The target is a putative beta-lactamase-inhibitor-like, PepSY-like domain-containing protein from Cytophagales, with this sequence: MKRQLFTSLVGMLTLATVSFAQTGSVPAAAKSTFAKLYPSATGPKWDGEDGGYEASFKDKGKTMSLLFDAKGQLKETETDIAVLELPAAVRDYVAKQMPGKKIKEAAIIVDAAGVKKYEAEVGGKDLMFSVDGKLIK

The starting design is an 83-residue minibinder: RRRLLKDVRQLAHLLESLYEDRGGEVEEDDDVYKKMSPAQNFARVRRKVEFYERALAGSSVAGRVAEIRATFEALERRRRASQ

Computed backbone of the complex, before any changes:
């Protein structure tokens, strides 16, 4: 069984407890990279979490975040999008496999290799899809 | 994703989903959060936690609601630590 720790609220609590002490120690490399990539963004909010540090901000009206590893290297970029911006295959999957559930949030995720994925939040859970609309686990 | 405001709103969505699964009606309010400060986001979700604890008391999911409250309180502590 591949239950994600993050699909369990107990697992989330445990992870949050472990990472409390790291918020004030954001690597200088992460801050420098953020400033280079988004020089016009102001006041990003930094949070420590398992596996790194996250900068949350708005750029050109879009809510975005960057995830950096412990060395300050960029690992992922998340951009919030409208639900209708999800591929039809993603929306159809949710309608068929989770009838009566609404997609509450949607995002584009781009990893360090440049691979693009879609994220859809349904029932308080994040589902990930490839660009061709196939569910990823 | 593990953004603090996204995480706290997801807890509200999870509570709402539990309530809807039992025939409850939930008003859509996601765009309201986007106009609110971080403190206002947390205050709104706290009120929902309190509401759903009462609404789902005695149900088969009451234990899950208690776990959601505990997770919410951990996120509140995390927000204060990041200021």
């Amino acid at each position: 069984m591949k239950r994600q720790l993050f699909t369990s609220l107990v697992g989330m609590l445990t992870l949050a407890t472990v990472s409390f002490a790291q918020t004030g120690s954001v690597p200088a490399a992460a801050k420098s990279t953020f400033a280079k990539l988004y020089p016009s963004a102001t006041g990003p909010k930094w949070d420590g979490e398992d596996g790194g540090y996250e900068a949350s901000f708005k750029d050109k009206g879009k809510t975005m975040s960057l995830l950096f590893d412990a060395k300050g290297q960029l690992k992922e970029t998340e951009t919030d999008i409208a639900v209708l911006e999800l591929p039809a295959a993603v929306r159809d999957y949710v309608a068929k496999q989770m009838p009566g559930k609404k997609i509450k949030e949607a995002a584009i995720i781009v990893d360090a290799a440049g691979v693009k994925k879609y994220e859809a939040e349904v029932g308080g859970k994040d589902l990930m899809f490839s660009v061709d609309g196939k569910l990823i686990k | 994703r593990r953004r603090l405001l996204k995480d706290v709103r997801q807890l509200a969505h999870l509570l709402e989903s539990l309530y809807e699964d039992r025939g409850g009606e939930v008003e859509e309010d996601d765009d309201v959060y986007k106009k609110m400060s971080p403190a206002q986001n947390f205050a709104r979700v706290r009120r929902k936690v309190e509401f759903y604890e009462r609404a789902l008391a005695g149900s088969s999911v009451a234990g899950r609601v208690a776990e959601i409250r505990a997770t919410f309180e951990a996120l509140e502590r995390r927000r204060r630590a990041s200021q």

The site lies mostly on the target's β-strands, where the acidic residues E54, E78, D80, E105, E119, E121 and D126 are bordered by K101, K104 and a loop containing G123 and G124. The binder lays its first helix across this surface, with R3, K6 and R9 facing carboxylates and D21 facing target K101. All structures here, and all verdicts on whether binding rises, falls or holds, are computed rather than measured. Each round makes replacements in the incumbent, the best binder so far, and compares the result with it.

Round 1 makes the replacement L14A in helix 1, where the leucine only grazes target G123 and G124. Following L14A, the complex shows improved predicted binding, and the variant becomes the incumbent. The alanine grazes the same glycines, but the binder shifts on the target. A smaller side chain may let the helix settle more comfortably beside this loop.

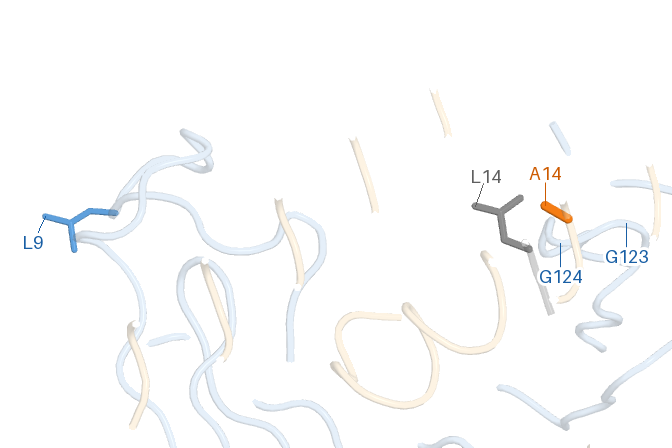
L14A with target L9, G123 and G124, showing the old side chain in gray, the new one in orange and target residues in blue. The close-ups each come from a single predicted structure, whose polar contacts are dashed; the text counts only contacts that most of the models share.

Round 2 tries A14T at the same lightly touching position. The computed call on A14T is far worse, and alanine stays. No reliable bound arrangement emerges, so there are no new contacts to read. Threonine branches at its β-carbon and suits helices less well than alanine, so it may crowd the target's glycine loop or unsettle the helix.

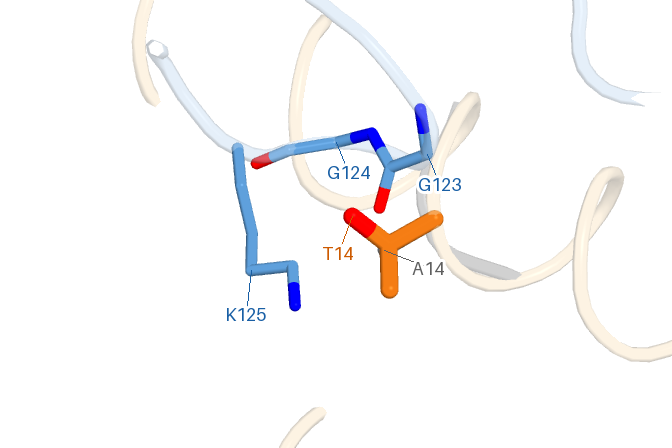
A14T, overlaid on the earlier design's pose, with target G123, G124 and K125.

Round 3 tests D21A+S82P. D21 in helix 1 forms a salt bridge with target K101, and S82 at the end of helix 3 rests against target F20. Swapping in D21A+S82P is expected to leave a much weaker binder, so neither is kept. The variant cannot be placed on the target with confidence. Alanine gives up the charge that paired with K101, while proline lacks the amide hydrogen used in a helix, and either could be responsible.

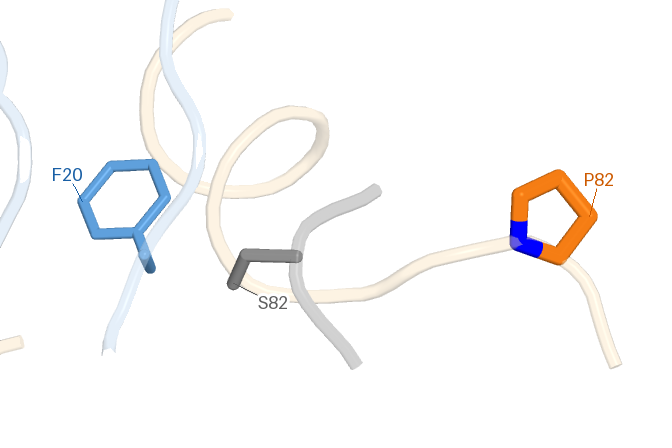
S82P, overlaid on the earlier design's pose, with target F20.

Round 4 combines A14K+R78W. A14 skims the target's glycine loop, and binder R78, in helix 3, has no lasting target contact in the incumbent. The A14K+R78W variant is predicted to lose affinity and is set aside. The binder moves, with K14 lying against target G124 and W78 against target M12 and L15. These added contacts may come at the expense of the helix's earlier seating, though the two replacements cannot be judged separately.

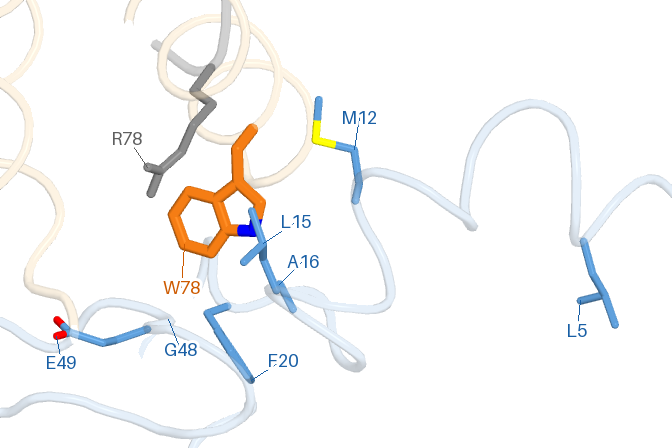
R78W with target L5, M12, L15, A16, F20, G48 and E49.

Round 5 makes R3Q+K6L near the start of helix 1. R3 leans on target E54, and K6 forms salt bridges with target E78 and E119. What R3Q+K6L does is sharply reduce modelled binding, and the incumbent stands. No dependable pose is found. Removing two positive charges opposite an acidic surface is the likely cause, and leucine has no way to pair with the carboxylates that held the lysine.

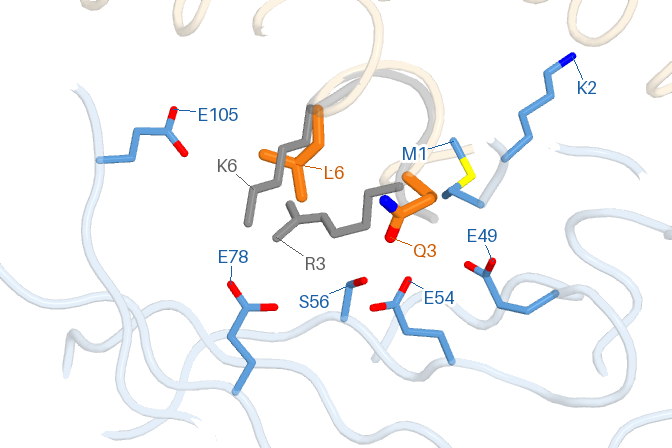
R3Q+K6L, overlaid on the earlier design's pose, with target residues including E49, E54, S56, E78 and E105.

Round 6 pairs A14K+L75F. A14 sits at the edge of target G123 and G124, while L75 in helix 3 makes no consistent contact with the target. All told, the A14K+L75F variant is predicted to bind far more weakly and is dropped. Its position on the target is uncertain. Both variants carrying K14 fare poorly, which suggests that a long side chain is unwelcome there, although the phenylalanine could also disturb the binder's own packing.

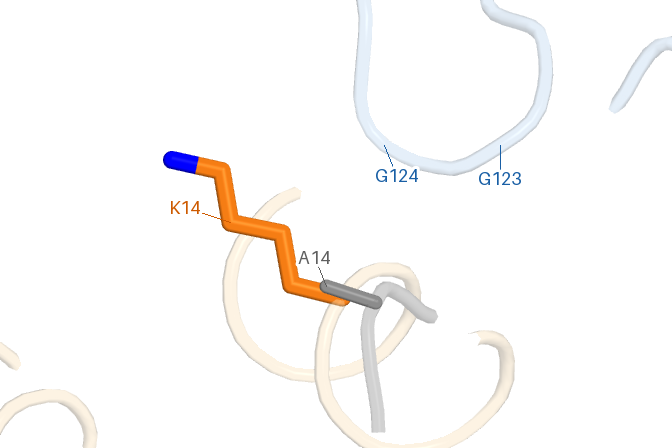
A14K with target G123 and G124.

Round 7 reverses a charge in helix 1 with R9E. In the incumbent, the arginine only brushes target E105. Following R9E, the complex shows severely impaired computed binding, so R9 remains. The prediction settles on no clear pose. A glutamate here is probably repelled by E105 and its acidic neighbours: a residue's charge can matter even when its direct contact is slight.

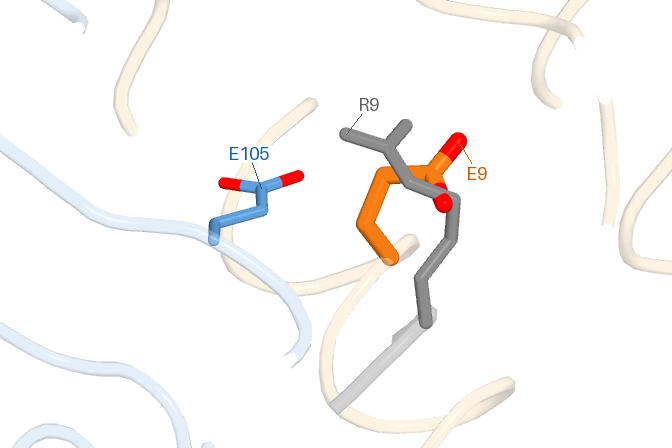
R9E with target E105.

Round 8 changes the binder's N-terminus with R1M+R2Y. R1 forms salt bridges with target E54, E76 and E78, and R2, at the start of helix 1, just reaches target E49. The computed call on R1M+R2Y is far better, and both replacements enter the incumbent.

The binder shifts so that M1 lies against target K45 and makes backbone hydrogen bonds with target D47, E54 and S56. Y2 nestles against target T63, M64, S65, E78 and D80, hydrogen-bonds to the last two, and makes backbone hydrogen bonds with E54 and S56. Binder R3 and D30 also gain salt bridges with target D126 and K104, respectively. Tyrosine plausibly suits this patch because its ring covers the strand surface while its hydroxyl can bond to carboxylates, but the gain belongs to the pair.

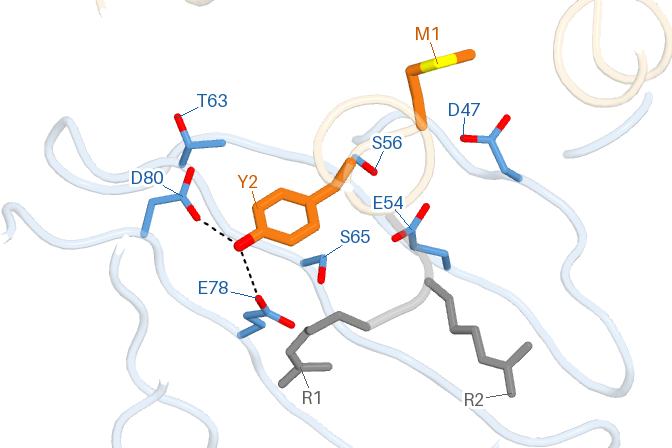
R1M+R2Y, with the old binder overlaid on the new pose, beside target D47, E54, S56, T63, S65, E78 and D80.

Round 9 tests Q10H+R79F. Q10 in helix 1 contacts target E121 and G124 and hydrogen-bonds to target D126, whereas R79 in helix 3 has no regular partner on the target. Swapping in Q10H+R79F is expected to give a stronger binder, and both are carried forward. H10 keeps the contacts with E121 and G124 but loses the hydrogen bond, F79 stays unengaged, and binder S17 no longer rests on target G123. The contacts do not explain the improvement.

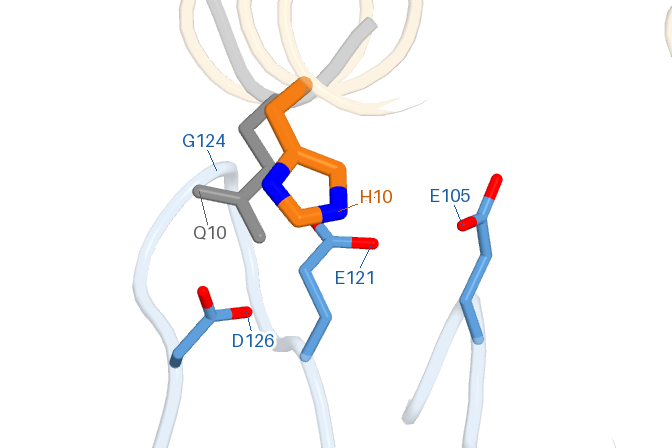
Q10H with target E105, E121, G124 and D126.

Round 10 makes Y2S+H13Y. Y2 covers target T63 to S65 and bonds to E78 and D80. H13, midway along helix 1, lies against target K104, E105, E121 and G123 and hydrogen-bonds to E121. The Y2S+H13Y variant is predicted to lose a great deal of affinity and is discarded.

In a shifted pose, S2 offers only a hydrogen bond to target E54. Binder M1 leaves target K45, and both M1 and R3 lose their backbone bonds with E54. Y13 bonds to target E105 instead of E121, and binder E16 gains a salt bridge with target K104. Losing the ring at position 2 probably loosens the whole N-terminus, although H13Y may contribute to the decline.

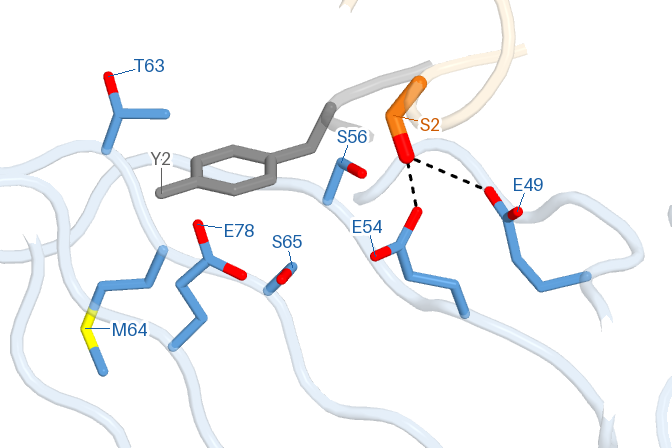
Y2S with target E49, E54, S56, T63, M64, S65 and E78.

Round 11 tries H13Y+A81V, replacing the histidine bonded to target E121 and a helix 3 alanine with no stable target contact. What H13Y+A81V does is reduce predicted binding, leaving the incumbent in place. Y13 again moves its hydrogen bond to target E105 and loses touch with G123. V81 meets target F20, and binder E16, S17 and E28 gain contacts with target K104, G123 and K102, respectively. Since these additions do not compensate, histidine's fit beside E121 may be the more valuable feature, though H13Y is not tested alone.

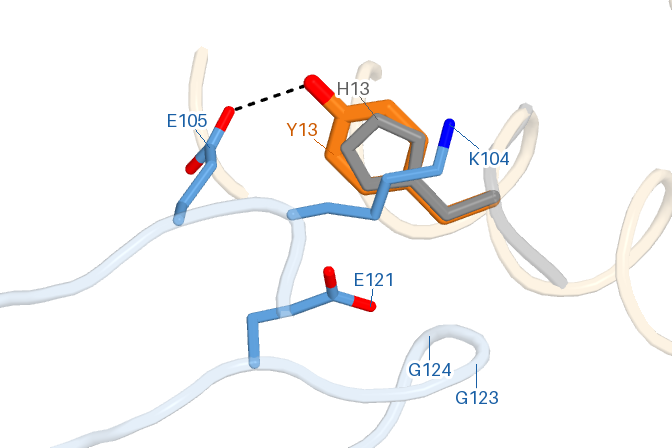
H13Y with target K104, E105, E121, G123 and G124.

Round 12 introduces H10Q+S17D in helix 1. H10 rests on target E121 and G124, and S17 hydrogen-bonds to target K101. All told, the H10Q+S17D variant is modelled as binding more weakly and is not retained. Q10 regains its bond to target D126 but leaves G124, D17 pairs with K101 and touches G123, and binder E16 pairs with target K104. The contacts give no clear reason for the loss. Histidine may fit position 10 better, and exposed salt bridges often repay little of the cost of shedding water.

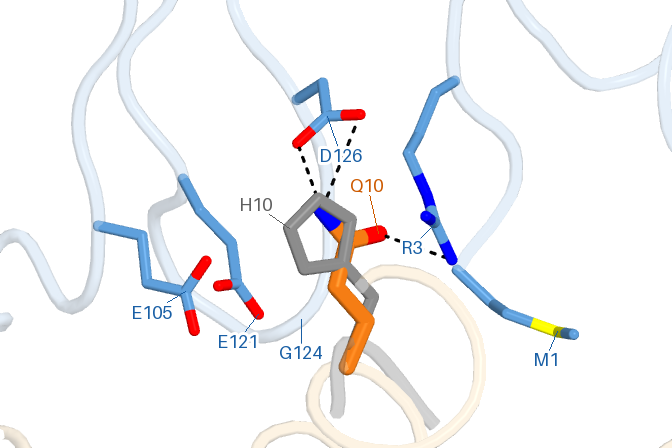
H10Q with target residues including E105, E121, G124 and D126.

Round 13 replaces both binder histidines that flank target E121, using H10Q+H13R. Following H10Q+H13R, the complex shows greatly impaired predicted binding, and the histidines stay. No trustworthy pose is obtained. Arginine complements the local acids in charge, so the result suggests that shape also matters here, with compact rings fitting better than flexible chains.

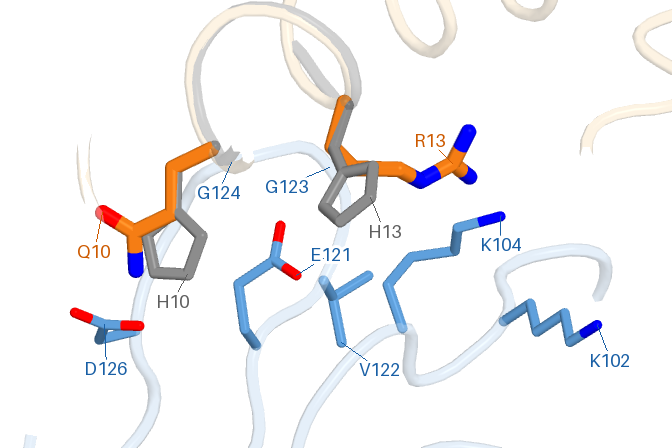
H10Q+H13R, overlaid on the earlier design's pose, with target K102, K104, E121, V122, G123, G124 and D126.

Round 14 tests Y2R+H10R. Y2 spans target T63 to S65, E78 and D80, while H10 touches target E121 and G124. The computed call on Y2R+H10R is worse, and the incumbent holds. R2 occupies much of the tyrosine's patch and forms salt bridges with E78 and D80. R10 pairs with target E105, E119, E121 and D126, while binder M1 loses contact with target K45. Immobilizing and desolvating two long, charged side chains may cost more than their salt bridges return.

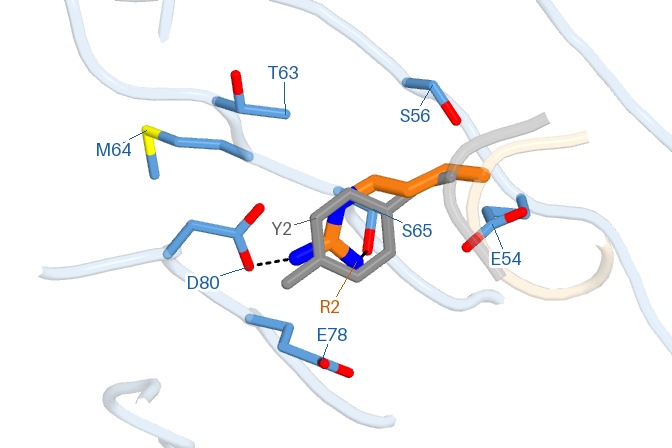
Y2R with target E54, S56, T63, M64, S65, E78 and D80.

Round 15 makes D21E, lengthening the side chain that pairs with target K101. Swapping in D21E is expected to leave an about equally good binder, and the incumbent keeps D21. The glutamate forms the same salt bridge, presumably because the flexible lysine accommodates either length.

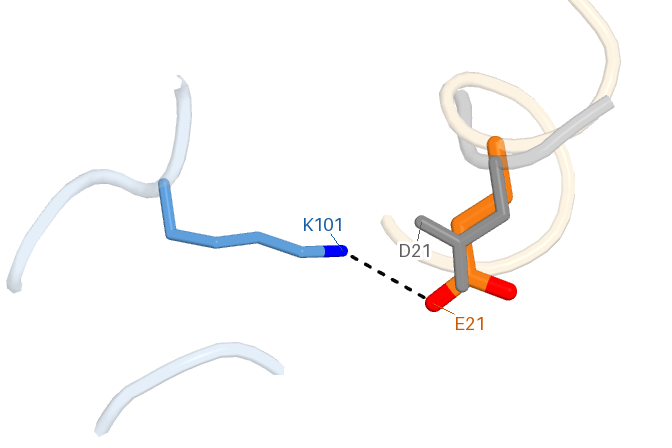
D21E with target K101.

Round 16 tries A81G near the end of helix 3, where the alanine has no persistent target contact. The A81G variant is predicted to keep roughly the incumbent's affinity and is not adopted. Glycine is likewise unengaged, and any extra flexibility so close to the terminus probably matters little to the interface.

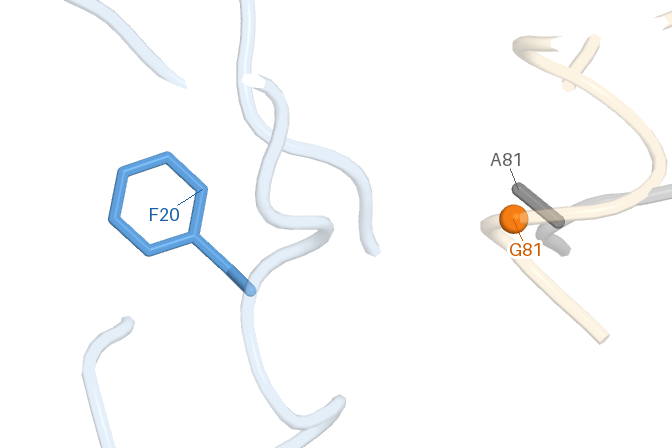
A81G with target F20.

Round 17 makes A14L, returning leucine to the position where alanine grazes target G123 and G124. What A14L does is greatly reduce computed binding, so alanine remains. The variant has no well-defined bound pose. The direction agrees with round 1 and supports the inference that the glycine loop leaves little room for a side chain.

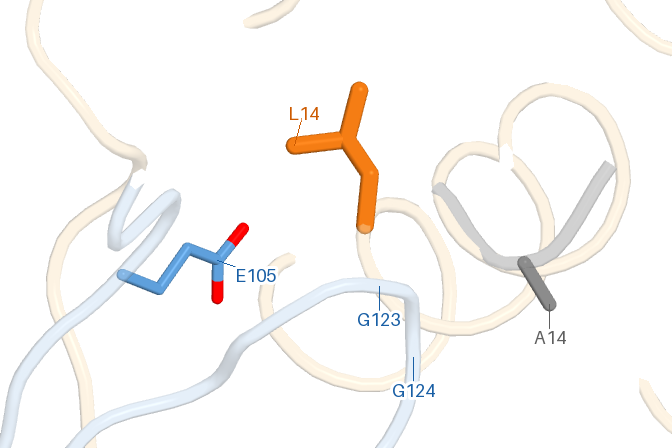
A14L, overlaid on the earlier design's pose, with target E105, G123 and G124.

The best design of the series carries R1M+R2Y+Q10H+L14A+R79F. It has a confidently modelled interface and is predicted to bind far better than the start. Its sequence is: MYRLLKDVRHLAHALESLYEDRGGEVEEDDDVYKKMSPAQNFARVRRKVEFYERALAGSSVAGRVAEIRATFEALERRFRASQ

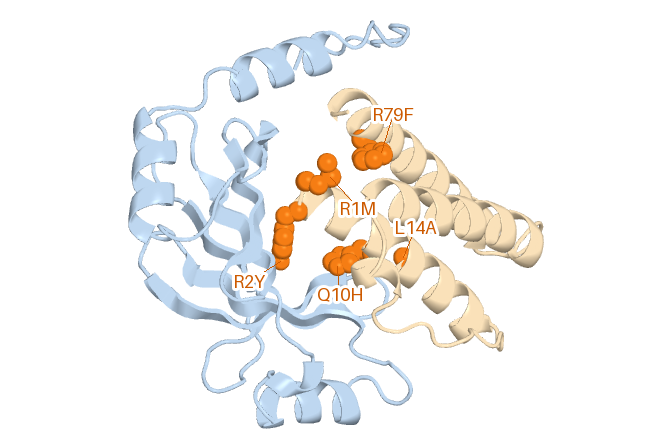
The whole final complex, with the target in pale blue, the binder in pale orange and the side chains that differ from the start as orange spheres.

Against this target, the predictions favor an interface carried by the binder's N-terminus and first helix. They favor M1 and Y2 together, combining backbone hydrogen bonds with a ring that covers target T63 to S65 and bonds to E78 and D80. They favor positive charge at binder positions 3, 6 and 9 opposite the acidic strands, histidines at 10 and 13 around target E121, and a small alanine at 14 beside the glycine loop. At the target's basic edge, binder S17 and either acid at position 21 meet K101, while binder E28 and D30 pair with K104.

The clearest things to avoid are a larger or branched side chain at binder position 14 and a negative charge at 9. Paired replacements also argue against neutralizing positions 3, 6 or 21 and against exchanging the rings at 2, 10 and 13 for other side chains. Even on so acidic a surface, the predictions favor a close fit at those three positions over additional arginines.